# Designing a minibinder against a YHS domain-containing protein

The target is a YHS domain-containing protein from Alphaproteobacteria.

Target sequence: MGELTRRSFVAAALAASCCGSAKAQNPPLAATRVALKGYDPVSYFTDGRPEKGSSEFTFAFDDTTYWFKSAEHRSLFAADPEHYAPQFDGYCAVQVSRGHKVEADPEAWTITNGKLYVFAGKPGVPIFQEQPVAIAEKAKENWSKLRATQ

Starting binder: VFEELLEEILSKESKEEQIKIVKANYRQAKRLLRRAKEDGGEVNSKYLAIVAVDSSGSVTQYPLQEGKRVTVEELKRIIRFLERLLKRIEAE

Folding the sequences together gives this model.
């Protein structure tokens, strides 16, 4: 019958906890980015409004992770991701048309020609809507090079 | 490898769920074929994951081989397999 000391278990636990917190800051960004700051991409189509998703319901599509408010929305997305995914992996469409990747505000959005576009802020919505075809085409042109950048 | 894993997954599902799974994977394969044609004839295999969706809204993604290249020819073979499979399931 071996005797176990509580000191040995305490020391091991402390070492593990110190290492874990410092290194976790960027691994999710390097491996998988969550688009739309975790908002549900399906809700824009089904409900006409931005709604927060949950890390409980996720789906990976291309190089991006999407969160959903429900299993039903995740199911819809999984059946046809190209239909629901925001253009340009959920980066600001106006900034992509200018050659830059800028994270979007999920509250700044529009659906145009059946496609979801999002913007860095609400002023981007009327800018896009003045020339939606021209901006979308320029953004698409730039996107082929931009999507490989970090 | 794709065909064998998909058939095993389907063997555990109802006919209605089999149809949904096959259709979802068919749409993805068609999309990847378009991308492969645009990107010099191939895509990274990480984009070719099998997707299973059940009636309860549960979704599982089964990654295949990662870091390999999947050619236009292999994607066409997979698409033909999925087409034949869907016709077989719907006829039953």
């Amino acid at each position: 019958m071996g005797e176990l000391t509580r000191r040995s278990f305490v020391a091991a636990a402390l070492a593990a906890s110190c290492c874990g917190s410092a290194k976790a800051q960027n691994p999710p960004l390097a491996a998988t980015r969550v688009a739309l700051k975790g908002y549900d991409p399906v809700s824009y189509f089904t409900d006409g409004r931005p709604e927060k998703g949950s890390s409980e319901f996720t789906f990976a599509f291309d190089d991006t992770t999407y969160w959903f408010k429900s299993a039903e929305h995740r199911s819809l997305f999984a059946a046809d991701p190209e239909h629901y995914a925001p253009q340009f992996d959920g980066y600001c469409a106006v900034q992509v048309s200018r050659g830059h990747k800028v994270e979007a505000d999920p509250e700044a959005w529009t659906i145009t020609n059946g496609k979801l576009y999002v913007f860095a802020g609400k002023p981007g919505v009327p800018i896009f809507q003045e020339q939606p075809v021209a901006i979308a085409e320029k953004a698409k042109e730039n996107w082929s090079k931009l999507r490989a950048t970090q | 490898v794709f065909e064998e894993l998909l058939e095993e997954i389907l063997s555990k599902e109802s006919k209605e769920e089999q149809i949904k799974i096959v259709k979802a994977n068919y749409r993805q394969a068609k999309r990847l074929l378009r991308r492969a044609k645009e990107d010099g004839g191939e895509v990274n295999s990480k984009y070719l994951a099998i997707v299973a969706v059940d009636s309860s809204g549960s979704v599982t993604q089964y990654p295949l081989q990662e870091g390999k290249r999947v050619t236009v020819e292999e994607l066409k073979r997979i698409i033909r397999f999925l087409e034949r499979l869907l016709k077989r399931i719907e006829a039953e």

Every structure and binding outcome here comes from computation rather than experiment.

## The binder's strands, loops and first helix

Does the binder replacement Ser58Asp reduce predicted affinity?

Prediction: No, it raises it. Both residues, on strand 3, only graze target Arg74. The added negative charge may attract that arginine, but the pose also shifts, leaving the cause uncertain. This design becomes the parent, the best so far and the base for further replacements.

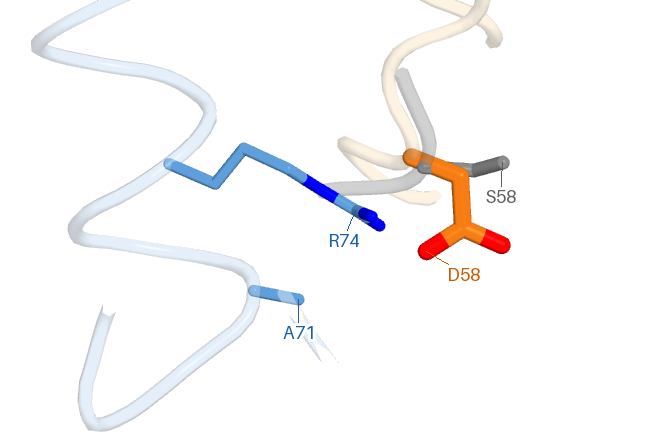
Ser58Asp with target Ala71 and Arg74; the old side chain is gray, the new one orange and target residues blue. These views use one predicted model apiece and draw its polar contacts as dashes; the text follows the consensus of the predictions, so the two can differ.

Would Ala49Arg/Glu66Lys be expected to mature affinity?

Prediction: Yes, greatly. Neither loop position had a steady target contact. Now Arg49 rests against target Ala60 and hydrogen-bonds to its backbone, while Lys66 stays unengaged. Arginine's reach plausibly helps, though the pose shifts and neither replacement is tested alone. Both enter the parent.

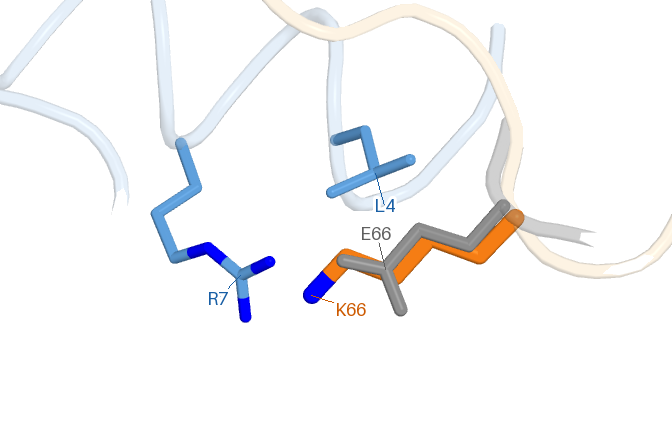
Glu66Lys with target Leu4 and Arg7, the old binder overlaid on the new pose.

Compared with the parent, does Ile9Phe/Gln65His improve modelled binding?

Prediction: No, binding declines. Neither position, in helix 1 and a loop respectively, holds a target contact before or after. Binder Gly57 even gains a backbone hydrogen bond with target Ser75, so the contacts do not explain the decline.

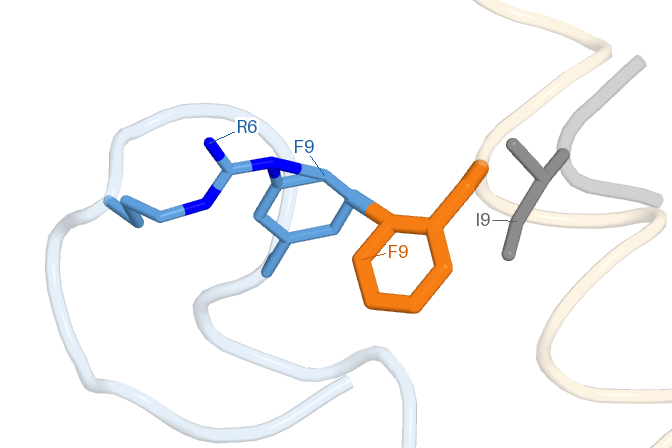
Ile9Phe with target Arg6 and Phe9.

Does Glu8Val/Val51Leu reduce predicted affinity?

Prediction: Yes, sharply. Position 8 on helix 1 stays unengaged, and Leu51 on strand 2 meets target Phe59 as valine did. However, the pose shifts, and binder Ala24, Arg27 and Gln28 lose their packing against target Ala79, Asp80 and Pro81, although the Gly57 bond appears again. The longer leucine may push helix 2 out of place.

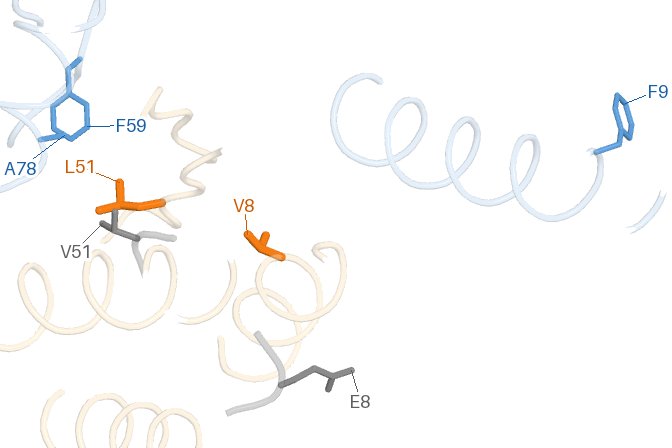
Val51Leu and Glu8Val with target Phe9, Phe59 and Ala78.

Would Lys46Tyr/Gln61Asn be expected to mature affinity?

Prediction: No, it erodes it severely. In the parent, loop residue Lys46 forms a salt bridge with target Asp63, while Gln61 on strand 3 lies against target Phe59 and Ala60 and hydrogen-bonds to the latter's backbone. Tyrosine lacks the charge and asparagine may be too short, but the design cannot be placed reliably enough to check.

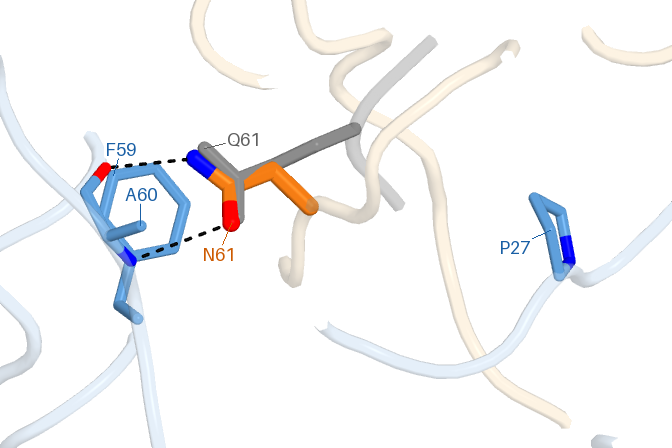
Gln61Asn with target Pro27, Phe59 and Ala60.

## The binder's second helix and the following loop

Does Glu8Ser/Gln28Arg improve modelled binding over the parent?

Prediction: No, binding declines steeply. Gln28 on helix 2 sat against target Pro81, whereas arginine only brushes target Phe59 and Phe61. In the altered pose, binder Arg27 gains a salt bridge with target Asp80, but binder Gln61 loses its packing against target Ala60. Position 8 remains unengaged, so a poorly fitting arginine is the likelier cause.

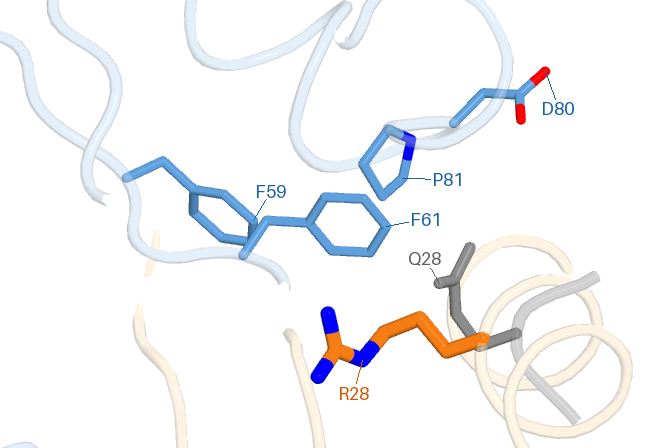
Gln28Arg with target Phe59, Phe61, Asp80 and Pro81.

Does Glu8Gln/Arg49Met reduce predicted affinity?

Prediction: Yes, greatly, and no dependable pose emerges. Methionine is long but cannot donate arginine's hydrogen bond to the backbone of target Ala60, which may explain the loss. Glu8 has no steady target contact, yet every design replacing it fares much worse, so it may matter too.

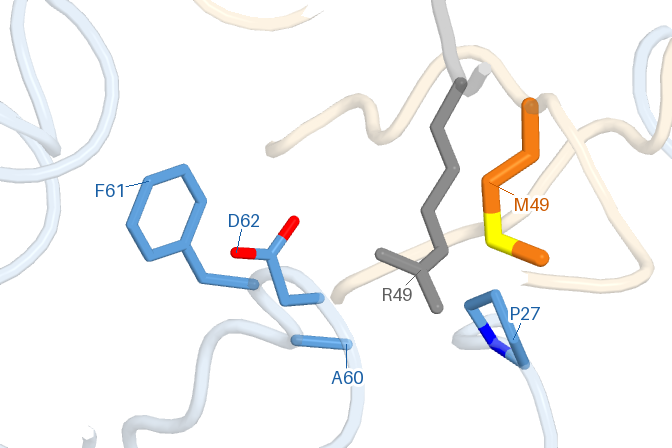
Arg49Met overlaid on the parent's pose, with target Pro27, Ala60, Phe61 and Asp62.

Would Arg31Met/Val51Ile count as affinity-maturing in the model?

Prediction: No, affinity falls markedly. Met31 on helix 2 keeps arginine's packing against target Phe61 and Glu82 but loses the salt bridge to Asp62. Ile51 still meets target Phe59. The pose moves, and binder Ala24, Gln28 and Arg35 lose packing contacts. A nonpolar group between two acids, extra bulk at 51, or both could be responsible.

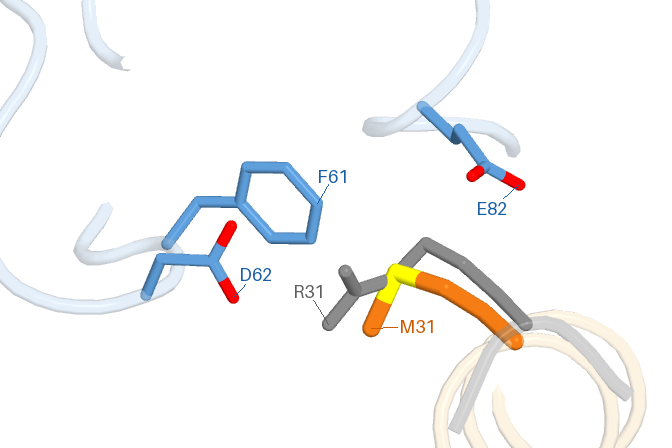
Arg31Met with target Phe61, Asp62 and Glu82.

Is Glu4Leu/Lys46Ile expected to bind better than the parent?

Prediction: No, much worse. Position 4 on helix 1 loses a glancing contact with target Met1. Position 46 trades its salt bridge with target Asp63 for a faint touch on Leu29. As the pose shifts, binder Arg35 also loses a bridge to that aspartate, and binder Ala24 and Arg27 lose packing. This suggests that positive charge near target Asp63 is useful.

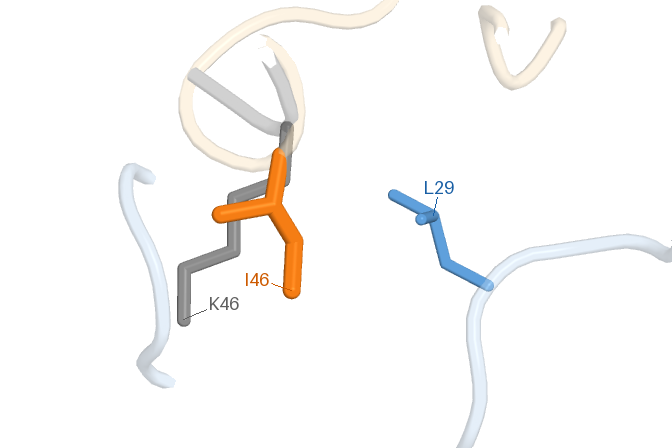
Lys46Ile with target Leu29, the old binder overlaid on the new pose.

Does Arg27Lys/Arg31His reduce predicted affinity?

Prediction: No, it raises it. On helix 2, Lys27 exchanges arginine's hydrogen bond to the backbone of target Ala79 for a salt bridge with Asp80. His31 keeps the packing against target Phe61 and replaces the Asp62 salt bridge with hydrogen bonds to both Asp62 and Glu82, so a compact polar ring seems to suit this site.

The pose also adjusts: binder Arg49 and Tyr62 gain hydrogen bonds to the backbones of target Leu29 and Ala22, while binder Ala24 leaves target Ala79. The pair enters the parent, with neither replacement's share isolated.

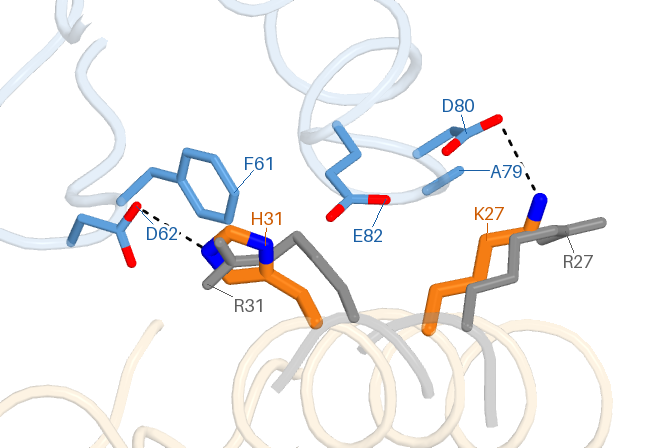
Arg27Lys and Arg31His with target Phe61, Asp62, Ala79, Asp80 and Glu82.

## The interface rim and neighboring positions

Would Lys20Phe/Thr60Val be expected to mature affinity?

Prediction: No, it stays about flat. Phe20 on helix 2 settles against target Ser75 and Ala79, where lysine held no contact. On strand 3, position 60 grazes target Asn26 instead of Ala22 and Lys23. The shifted pose loses the bonds to target Leu29 and Ala22, perhaps offsetting the added packing.

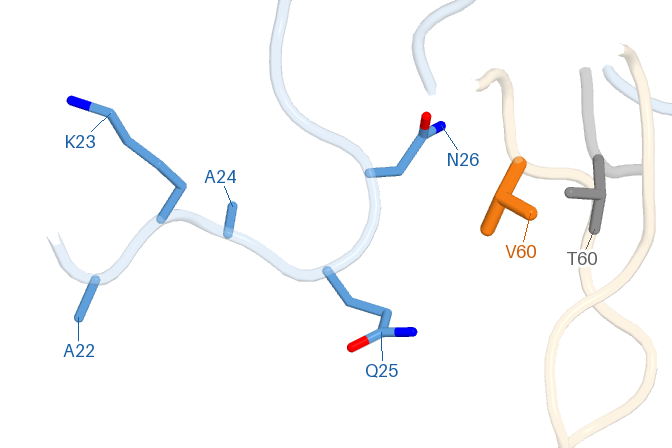
Thr60Val with target Ala22, Lys23, Ala24, Gln25 and Asn26.

Does Tyr47Leu/Leu48Phe improve modelled binding over the parent?

Prediction: No, binding is on a par. Loop residue Leu47 keeps tyrosine's packing against target Asp62 and Asp63 but cannot hydrogen-bond to the latter. Position 48 stays unengaged. Among other changes in the new pose, binder Lys46 loses its salt bridge while binder Asp58 gains one with target Arg74, a possible compensation.

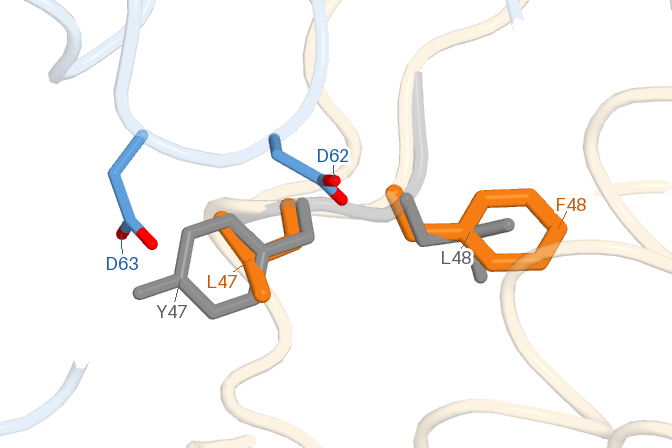
Tyr47Leu and Leu48Phe with target Asp62 and Asp63.

Does Lys20Phe/Ser45Pro reduce predicted affinity?

Prediction: No, it leaves it about as is. Phe20 gains contact with target Ser75, and loop position 45 remains unengaged. Again the pose shifts and the bonds to target Leu29 and Ala22 disappear, possibly cancelling any benefit from the ring.

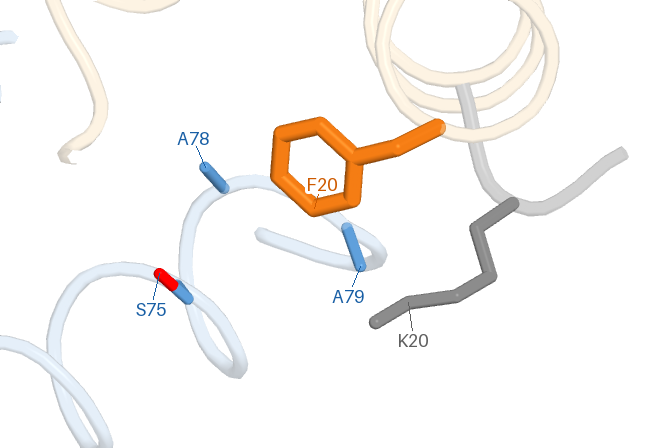
Lys20Phe with target Ser75, Ala78 and Ala79.

Would Ser55Asp/Lys66Arg count as affinity-maturing in the model?

Prediction: No, affinity stays roughly level. Lys66 brushes target Pro28 in this parent, whereas Ser55 and both new loop residues lack steady contacts. Binder Tyr62 leaves target Ala22 as the pose moves, at little apparent cost.

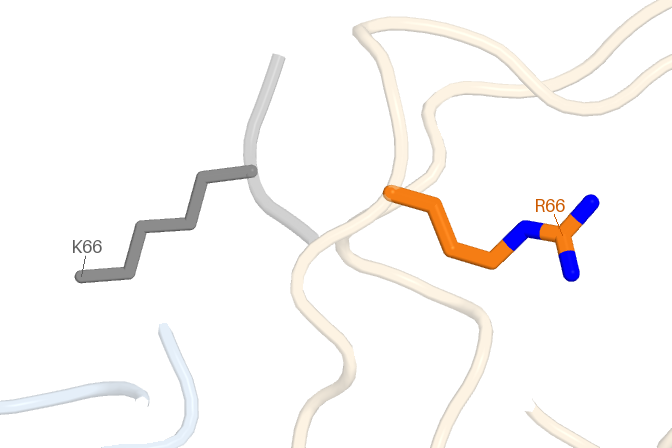
Lys66Arg, the old binder overlaid on the new pose, with no target residue near enough to draw.

Is Leu64Ile expected to bind better than the parent?

Prediction: No, about equally. Neither side chain engages the target from this loop. Binder Tyr62 again loses its hold on target Ala22, suggesting that this contact contributes little.

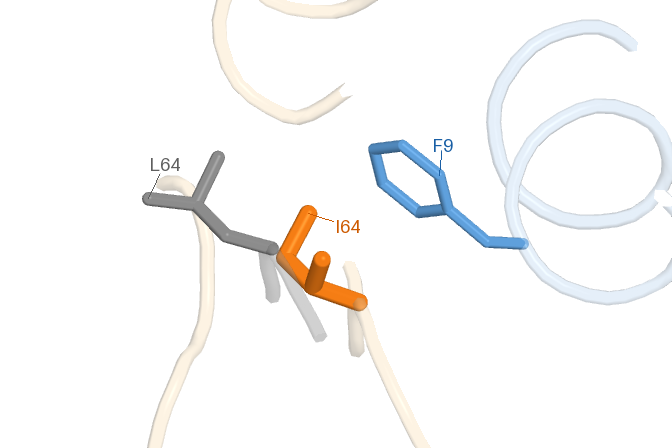
Leu64Ile with target Phe9.

Does Arg35His/Val51Phe reduce predicted affinity?

Prediction: Yes, sharply. His35 on helix 2 hydrogen-bonds to target Arg147, removing a close pairing of positive charges, but gives up arginine's salt bridge with target Asp62. Phe51 still meets target Phe59, and the bonds to target Leu29 and Ala22 vanish. Those bonds proved dispensable before, which points to the lost bridge or the bulk at 51.

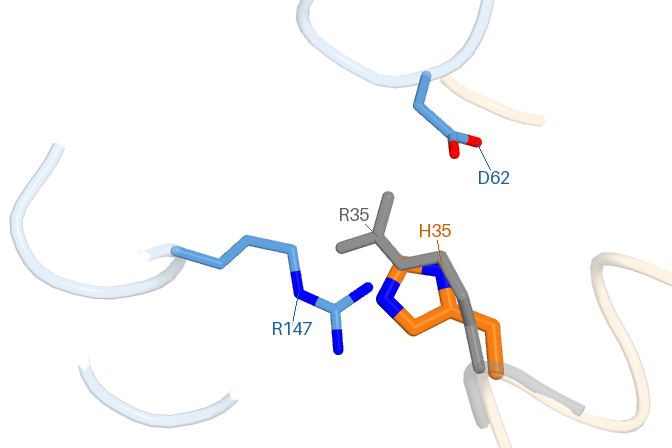
Arg35His with target Asp62 and Arg147.

## The whole interface

The best design carries Arg27Lys/Arg31His/Ala49Arg/Ser58Asp/Glu66Lys and is predicted to bind far better than the start, with a confidently modelled interface.

Final binder: VFEELLEEILSKESKEEQIKIVKANYKQAKHLLRRAKEDGGEVNSKYLRIVAVDSSGDVTQYPLQKGKRVTVEELKRIIRFLERLLKRIEAE

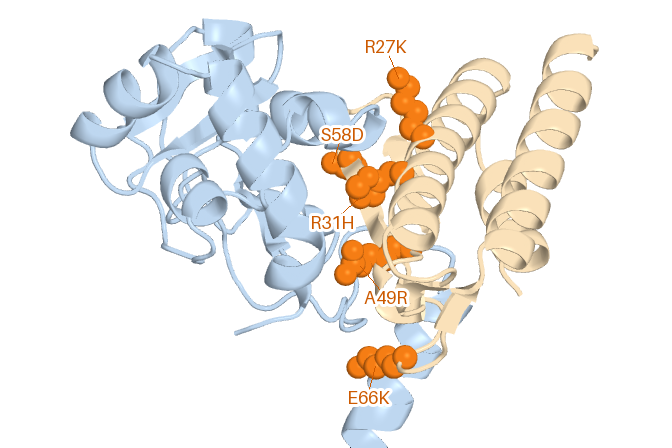
The final complex, target pale blue and binder pale orange, with side chains that differ from the start as orange spheres.

The predictions favor positive or hydrogen-bonding side chains facing the target's acids: binder Lys27 at Asp80, His31 between Asp62 and Glu82, Arg34 at Glu82, Arg35 at Asp62, and Lys46 at Asp63. Binder acids in turn face target arginines, with Glu38 and Asp39 at Arg147 and Asp58 near Arg74. Only Ser58Asp shows its predicted benefit in isolation.

Around target Phe59 and Ala60, they favor compact hydrophobic residues, binder Val51 and Val59, alongside long donors that reach the target's backbone, binder Arg49 and Gln61.

They argue against enlarging binder Val51, shortening Gln61 or Arg35, placing arginine at 28, replacing Glu8, or putting hydrophobic residues at 31, 46 or 49, although each warning rests on paired replacements.